Mutating a helical minibinder against the Rex repressor

The surface this binder covers is a patch of helices and adjoining loops, where nonpolar side chains lie among polar and charged ones. It belongs to Rex, a redox-sensing transcriptional repressor, in this case from Planctomycetota.

Target sequence: MKYRNIPNETIRRLPIYMRALLFSKEQGRQSISSQDLSRFIGTNSAQIRKDFSYFGDFGTKGVGYNIDNLVKEIKKILKLDIDKRVALVGVGNLGSAVIAYPGFKMFGFDITAAFDIDPKKISRKIKNIVIENISKIPSLRDKEINLAIIAVPRQAAQEMTDALVKAGVTGILNFSPCYITVPKKVKVITIDIAMDLARLPYYVPAS

The binder is a 69-residue minibinder with three helices.

Starting sequence: SDREELRELGARSIEQSRRVERGEGSAELRAVLAELQAFQDRVEDPELRDAIAQYLAHGGRVLDEAEAQ

Computed backbone of the complex, before any changes:
């Protein structure tokens, strides 16, 4: 195994690095220094150099880091080198905002199934996805969709989680404002949007 | 500037979300989320687009919870 000793904090920063590297590549750069990269993302250059040191290769003094190589290594570490299909449960205001967010495709995630209970929404399309009744969640097993996003109100979150797990889902991104329980082999990441938003003013200073 | 606009819209969205959570109506939250959506459509900076998306998701969740009651 190539990457035995990467700290969790380094893993958590890798998507931020990858986004900045891809942006720099779009501007025509082939290499970037840790100083230049730090200007795009606000992480100090010493931390960036330390994080990248876990990949085995250091940058070239006077030249910087090769962007394509770093992106390739980050994708391997995060298992993003294969595109992944994702199901969305709950197509309300939150679910619609999730579908509209372009950042998932940057990391190889494609929302290809959507479910809701509301008869007014079922059979309608959003972003070329037909919204299905939640009774069709078991079909995810036949489609080999292992990842799901929950964007339902808190009262429905555990029931939808249970249905997704039964349908073979092994990874859940939970936007509902509550704890959910799952078997040990299922990974849940819960997004506390209020906690994340509370930190944003710190990084976006008033001019 | 885009950063100043984000700060202002973000603050309004949080304030209006709290008011919706207190049962004080949702019209102002819907209005600020519409402004945030228009802002996201024209902003190119990835950090700003991510922050806008988080405000849209948070306000959307608040509206969904209020509508479920």
């Amino acid at each position: 195994m190539k990457y035995r000793n990467i700290p969790n904090e380094t893993i958590r920063r890798l998507p931020i690095y990858m986004r900045a590297l891809l942006f720099s590549k779009e501007q025509g750069r082939q290499s970037i220094s840790s100083q230049d990269l730090s200007r795009f993302i606000g992480t100090n250059s010493a931390q960036i150099r330390k994080d990248f040191s876990y990949f085995g290769d250091f940058g070239t003094k006077g030249v910087g880091y090769n962007i394509d190589n770093l992106v390739k290594e980050i994708k391997k570490i995060l298992k993003l080198d294969i595109d992944k299909r994702v199901a969305l449960v709950g197509v309300g205001n939150l679910g619609s905002a999730v579908i509209a967010y372009p950042g998932f495709k940057m990391f190889g995630f494609d929302i290809t199934a959507a479910f809701d209970i509301d008869p007014k929404k079922i059979s309608r399309k959003i972003k070329n996805i037909v919204i299905e009744n939640i009774s069709k969640i078991p079909s995810l097993r036949d489609k080999e969709i292992n990842l799901a996003i929950i964007a339902v109100p808190r009262q429905a979150a555990q029931e939808m989680t249970d249905a997704l797990v039964k349908a073979g889902v092994t990874g859940i991104l939970n936007f509902s404002p509550c704890y959910i329980t799952v078997p040990k082999k299922v990974k849940v990441i819960t997004i506390d949007i209020a906690m994340d938003l509370a930190r944003l003013p710190y990084y976006v200073p008033a001019s | 500037s885009d950063r100043e606009e984000l700060r202002e819209l973000g603050a309004r969205s949080i304030e209006q979300s709290r008011r919706v959570e207190r049962g004080e109506g949702s019209a102002e939250l819907r209005a600020v989320l519409a402004e945030l959506q228009a802002f996201q459509d024209r902003v190119e900076d990835p950090e700003l687009r991510d922050a806008i998306a988080q405000y849209l998701a948070h306000g959307g969740r608040v509206l969904d919870e209020a509508e479920a009651q």

Every structure and outcome here comes from computational prediction, and none from a binding experiment. Each round makes one or more mutations in the best design so far, and they carry forward only if the variant ranks higher.

Round 1. G60Q, in the binder's third helix, ranks lower than the starting design and is dropped. Glutamine adds a polar side chain where glycine has none, but neither version can be placed reliably on Rex, so contacts cannot explain the decline.

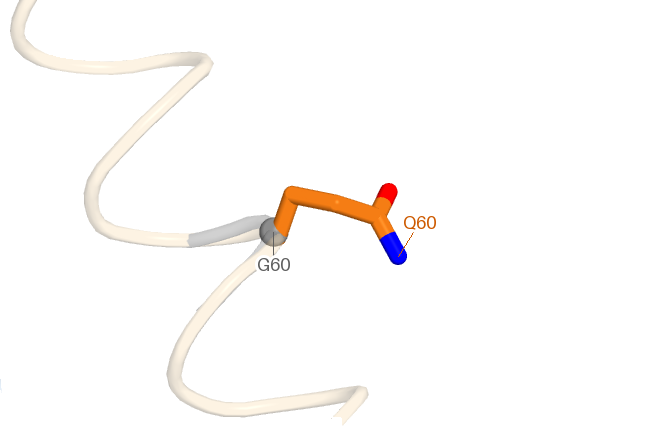
G60Q with the old binder laid onto the new pose, the old residue in gray and the new in orange; target residues, blue in close-ups, are too distant to be drawn. Throughout, dashed lines are the polar contacts of just the one model drawn; the text follows the consensus of the predictions, so the two can differ.

Round 2. D50N, also in helix 3, leaves the ranking about level. Asparagine keeps roughly the shape of aspartate without its negative charge. With the binder's placement uncertain before and after, the tie says little about whether that charge matters. Asp50 stays.

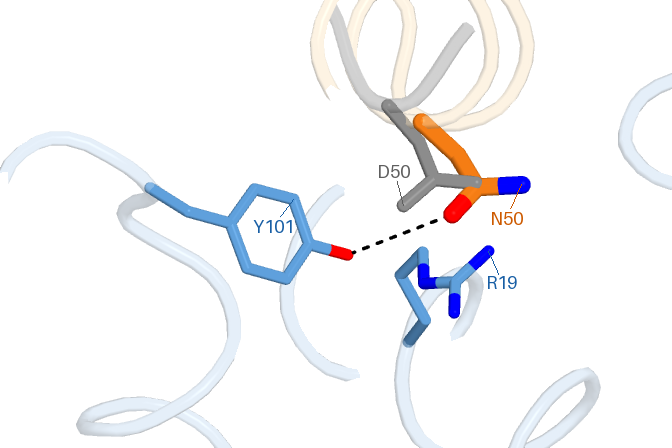
D50N with target residues Arg19 and Tyr101.

Round 3. For E65I, the predicted effect is negative. A branched hydrocarbon replaces an acidic side chain near the end of helix 3, and there is no dependable pose on either side of the change from which to read a cause. The binder keeps Glu65.

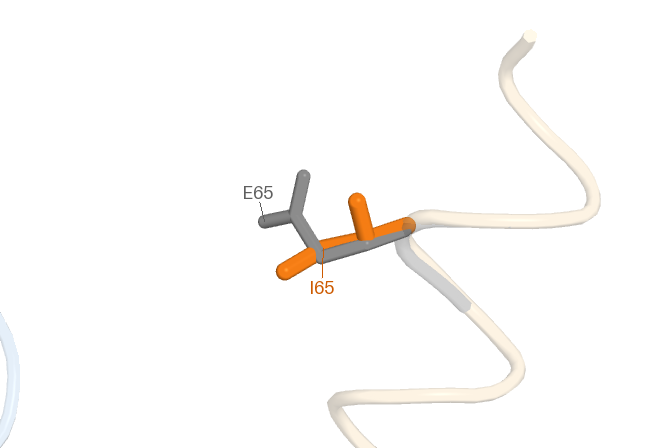
E65I with the old binder laid onto the new pose and no target residue near enough to draw.

Round 4. P46W, R49Y and G60V together rank lower, and all are discarded. They bring two aromatic rings and a valine to helix 3, yet the extra nonpolar surface does not settle the binder on Rex. The loss cannot be assigned to any one of them.

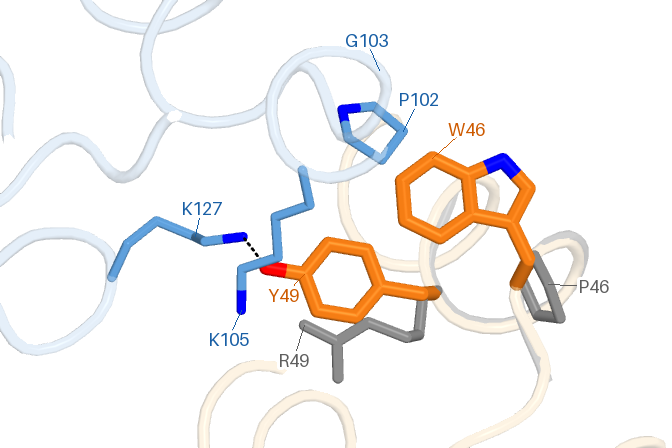
P46W and R49Y near target Pro102, Gly103, Lys105 and Lys127, with the old binder laid onto the new pose.

Round 5. Q40M, in helix 2, ranks higher and gives a new best design so far. With a flexible, nonpolar methionine in place of glutamine, the binder now has a credible pose. Its Met40 makes no consistent contact with Rex, however, so direct contacts do not account for the gain.

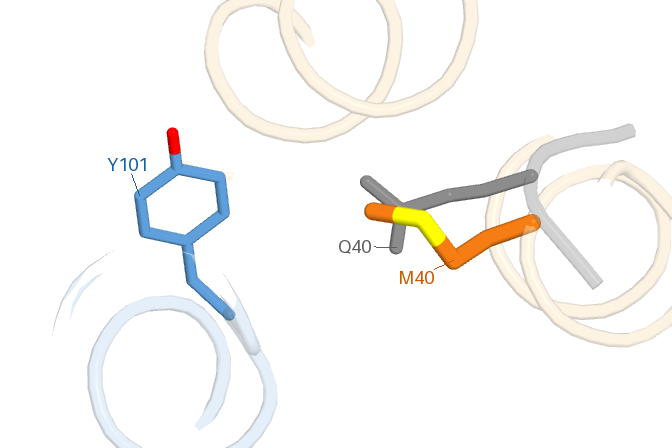
Q40M with target Tyr101.

Round 6. E65R has a strongly negative predicted effect and is not kept. In the best design so far, the binder's Glu65 rests against target Pro153 and Pro177, hydrogen-bonds to the backbone of target Arg154 and forms a salt bridge with its side chain. With arginine at position 65, the pose becomes uncertain again. The likely reason is that the mutation removes those polar bonds and sets one positive charge against another. Isoleucine's poor showing in round 3 also fits a preference for glutamate.

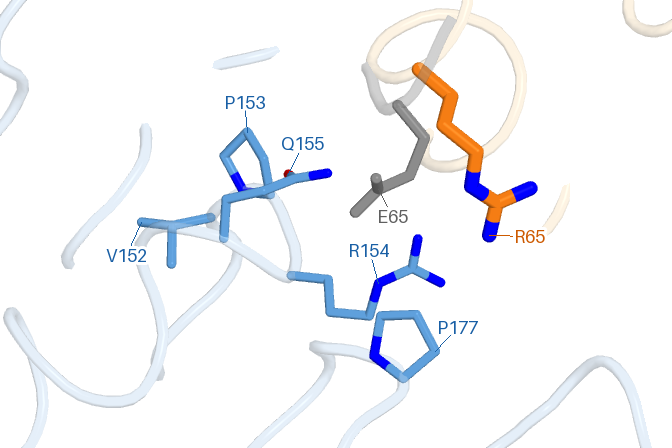
E65R with target Val152, Pro153, Arg154, Gln155 and Pro177.

Round 7. With R49Q in helix 3, the design ranks higher, and the mutation joins Q40M. The binder's Arg49 only grazes target Pro102, and Gln49 just brushes Tyr101 and Pro102. Elsewhere, the binder's Met40 now settles against Pro102. A shorter, uncharged side chain may let this part of the binder sit more snugly.

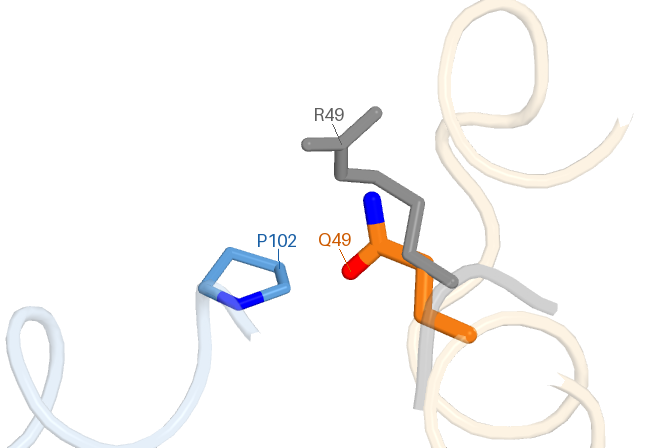
R49Q with target Pro102.

Round 8. The predicted effect of Q37F, in helix 2, is positive, so it carries forward. Where the binder's Gln37 hardly reaches target Ala100, Phe37 lies across Ser96, Ala97 and Ala100. These small side chains on a target helix plausibly leave room for a broad ring. The binder also gains packing from Arg3, Gln49 and Leu56 onto target Pro205, Pro102 and Ala97, respectively.

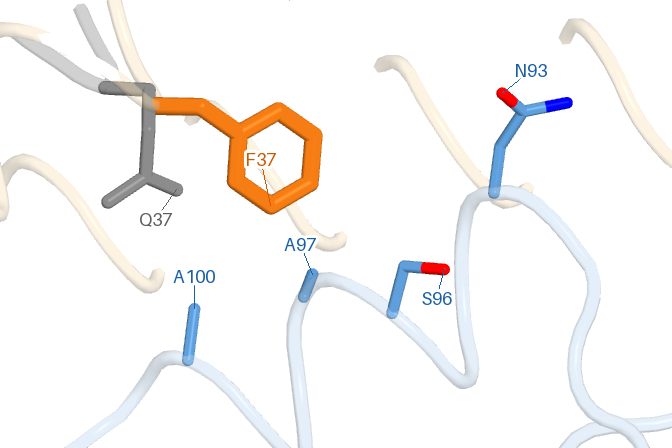
Q37F with target Asn93, Ser96, Ala97 and Ala100.

Round 9. Combining F37Y, Q54L and R61Q yields a variant that ranks higher, and all three are kept. The binder's Tyr37 still lies against target Ala97 and Ala100, giving up Ser96 but adding a hydrogen bond to the Ala97 backbone. On helix 3, Gln54 only skims target Ile193, Asp196 and Leu197, whereas Leu54 packs against Asp196, Leu197 and Leu200. The binder's Gln61 retains arginine's contacts with target Leu94 and Pro177, reaches Ile193 and hydrogen-bonds to the Phe175 backbone. Meanwhile, the binder's Met40 moves from target Pro102 to Ala100, and its Gln49 and Leu56 lose their packing on Pro102 and Ala97. Better nonpolar burial and new backbone hydrogen bonds could both help, but the credit belongs to the set.

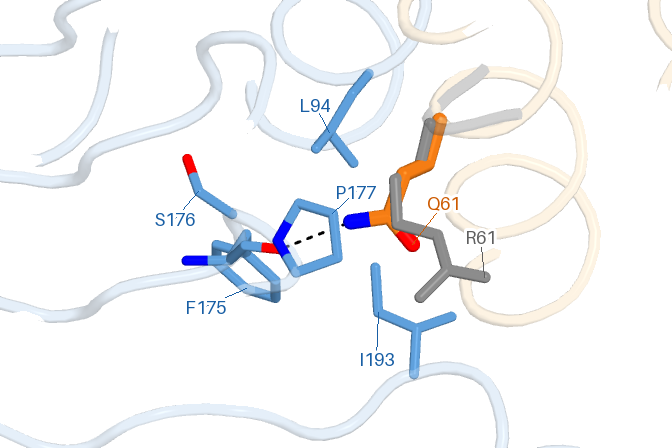
R61Q with target Leu94, Phe175, Ser176, Pro177 and Ile193.

Round 10. E4R, in helix 1, is essentially neutral, so Glu4 remains. Neither glutamate nor arginine holds a lasting contact with Rex, which probably explains why a charge reversal matters so little here compared with binder position 65.

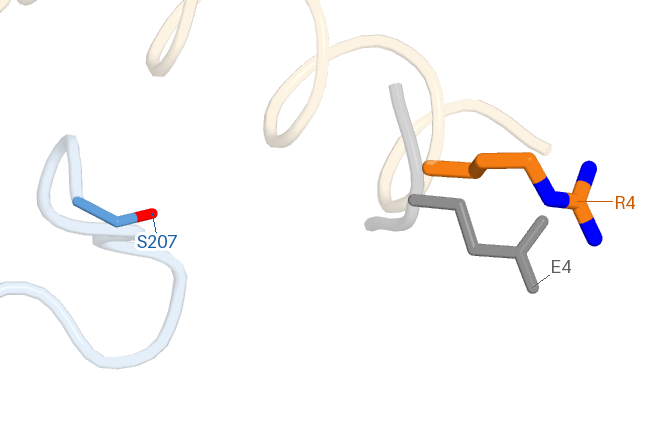
E4R with target Ser207.

Round 11. R3K, Q49Y and A51L have a negative predicted effect as a group and are set aside. In helix 1, the binder's Arg3 touches target Ser207, while Lys3 finds no regular partner. In helix 3, Tyr49 trades glutamine's hydrogen bond to target Arg19 for packing on Phe23, Tyr101 and Pro102, and Leu51 presses on target Leu200, which alanine scarcely reaches. However, the binder's Tyr37 loses its packing on target Ala97 and Ala100, and Met40 comes away from Ala100. The bulkier residues may gain their contacts at the expense of helix 2, though no mutation is tested alone.

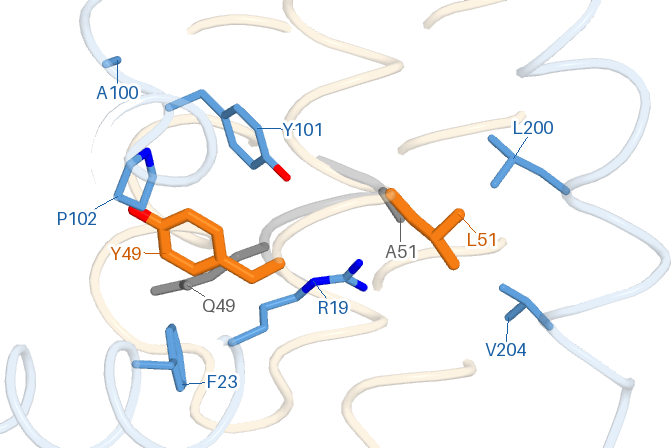
Q49Y and A51L with target Arg19, Phe23, Ala100, Tyr101, Pro102, Leu200 and Val204.

Round 12. S1T ranks about the same as the best design so far and is not adopted. Threonine adds a methyl group in the loop at the binder's N-terminus, where neither residue engages Rex consistently.

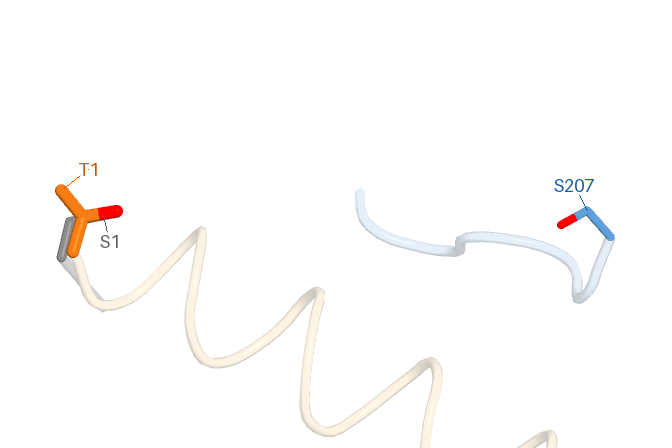
S1T with target Ser207.

Round 13. The variant carrying R3K, L54V and L63F ranks far lower and is rejected. Beforehand, the binder's Arg3 meets target Ser207, while in helix 3 its Leu54 covers target Asp196, Leu197 and Leu200 and its Leu63 leans on target Asn93. None of the replacements maintains a contact. The binder shifts on Rex, and its Glu44 and Pro46 part from target Phe23 and Arg19. Valine is shorter than leucine and less suited to a helix, and phenylalanine is bulkier, so either could upset the fit, but the three mutations' effects cannot be separated.

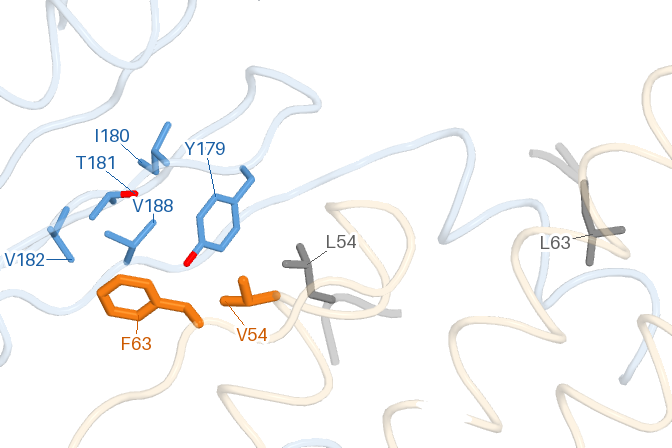
L54V and L63F near target Tyr179, Ile180, Thr181, Val182 and Val188, with the old binder laid onto the new pose.

Round 14. E4S makes no appreciable difference to the ranking, and Glu4 stays. Like glutamate and arginine, serine at this helix 1 position has no stable contact with Rex. The binder's Gln49 picks up packing on target Pro102, without evident benefit.

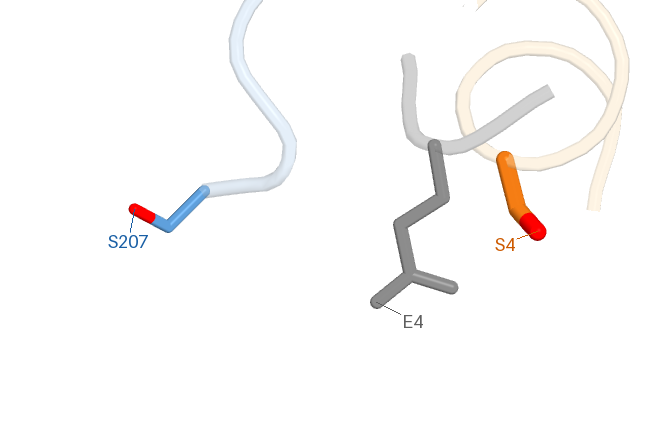
E4S with target Ser207.

Round 15. D64T, late in helix 3, ranks lower and is left out. The binder's Asp64 nestles against target Gly92 and Asn93, hydrogen-bonding to the backbones of Asn93 and Leu94 and to the Asn93 side chain. Thr64 keeps only the Leu94 bond and packs on target Pro153 instead. New contacts elsewhere do not compensate: the binder's Ala11 meets target Val204, and its Tyr55 and Glu67 hydrogen-bond to the target's Tyr202 backbone and Asn93, respectively. Aspartate probably suits this spot because a target helix begins here, exposing backbone NH groups that pair well with a carboxylate.

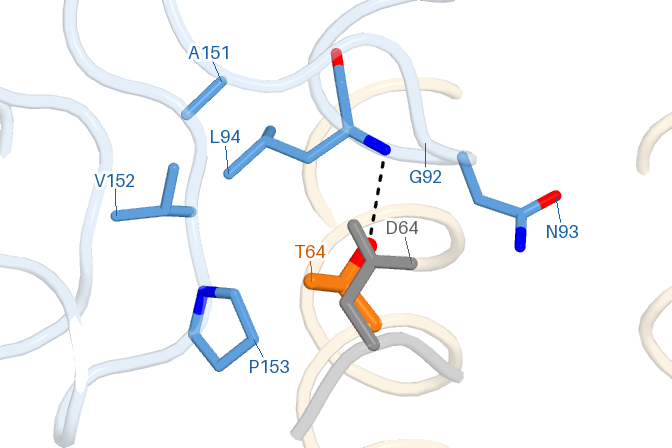
D64T with target Gly92, Asn93, Leu94, Ala151, Val152 and Pro153.

The best design overall is the one from round 9, which differs from the start by Q37Y, Q40M, R49Q, Q54L and R61Q. It ranks far higher than the starting design, and its interface is predicted with confidence.

Final sequence: SDREELRELGARSIEQSRRVERGEGSAELRAVLAELYAFMDRVEDPELQDAIALYLAHGGQVLDEAEAQ

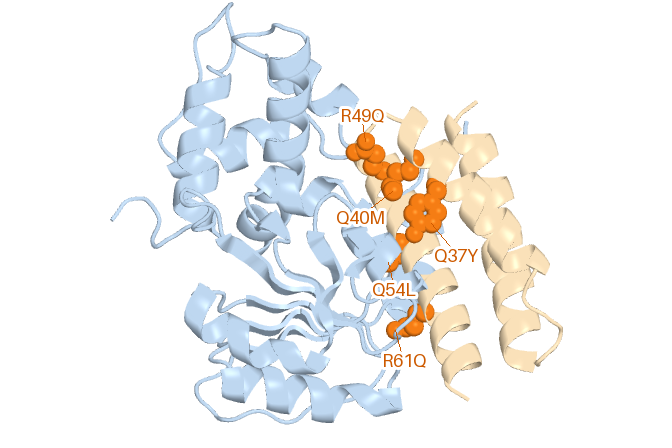
The whole final complex, with Rex in pale blue, the binder in pale orange and the side chains that differ from the start as orange spheres.

What does Rex want from a binder? The predictions favor an interface carried mainly by helix 3, with a largely nonpolar middle and polar anchors at each end. In the middle, the binder's Leu54, Tyr55, Ala57 and His58 cover the target's Ile193, Leu197 and Leu200, and Gln61 offers a neutral amide to the target's Phe175 backbone. Toward the C-terminus, single mutations support two acidic side chains: Asp64 for the start of the target helix at Asn93, and Glu65 for target Arg154. At the other end, the binder's Gln49 hydrogen-bonds to target Arg19, while Asp50 forms a salt bridge with Arg19 and a hydrogen bond to target Tyr101. The need for that last charge is unresolved, since D50N is neutral in a design without a reliable pose.

On helix 2, the predictions favor an aromatic ring at position 37 over target Ala97 and Ala100, with methionine beside it at position 40. Binder positions 1 and 4 appear indifferent to the mutations tried. The computed results argue against replacing the acids at 64 and 65 or putting glutamine at 60. More tentatively, because the mutations come in groups, they also discourage disturbing Arg3, Leu54 and Leu63, or adding bulk at 49 and 51, where new contacts come with lost packing elsewhere.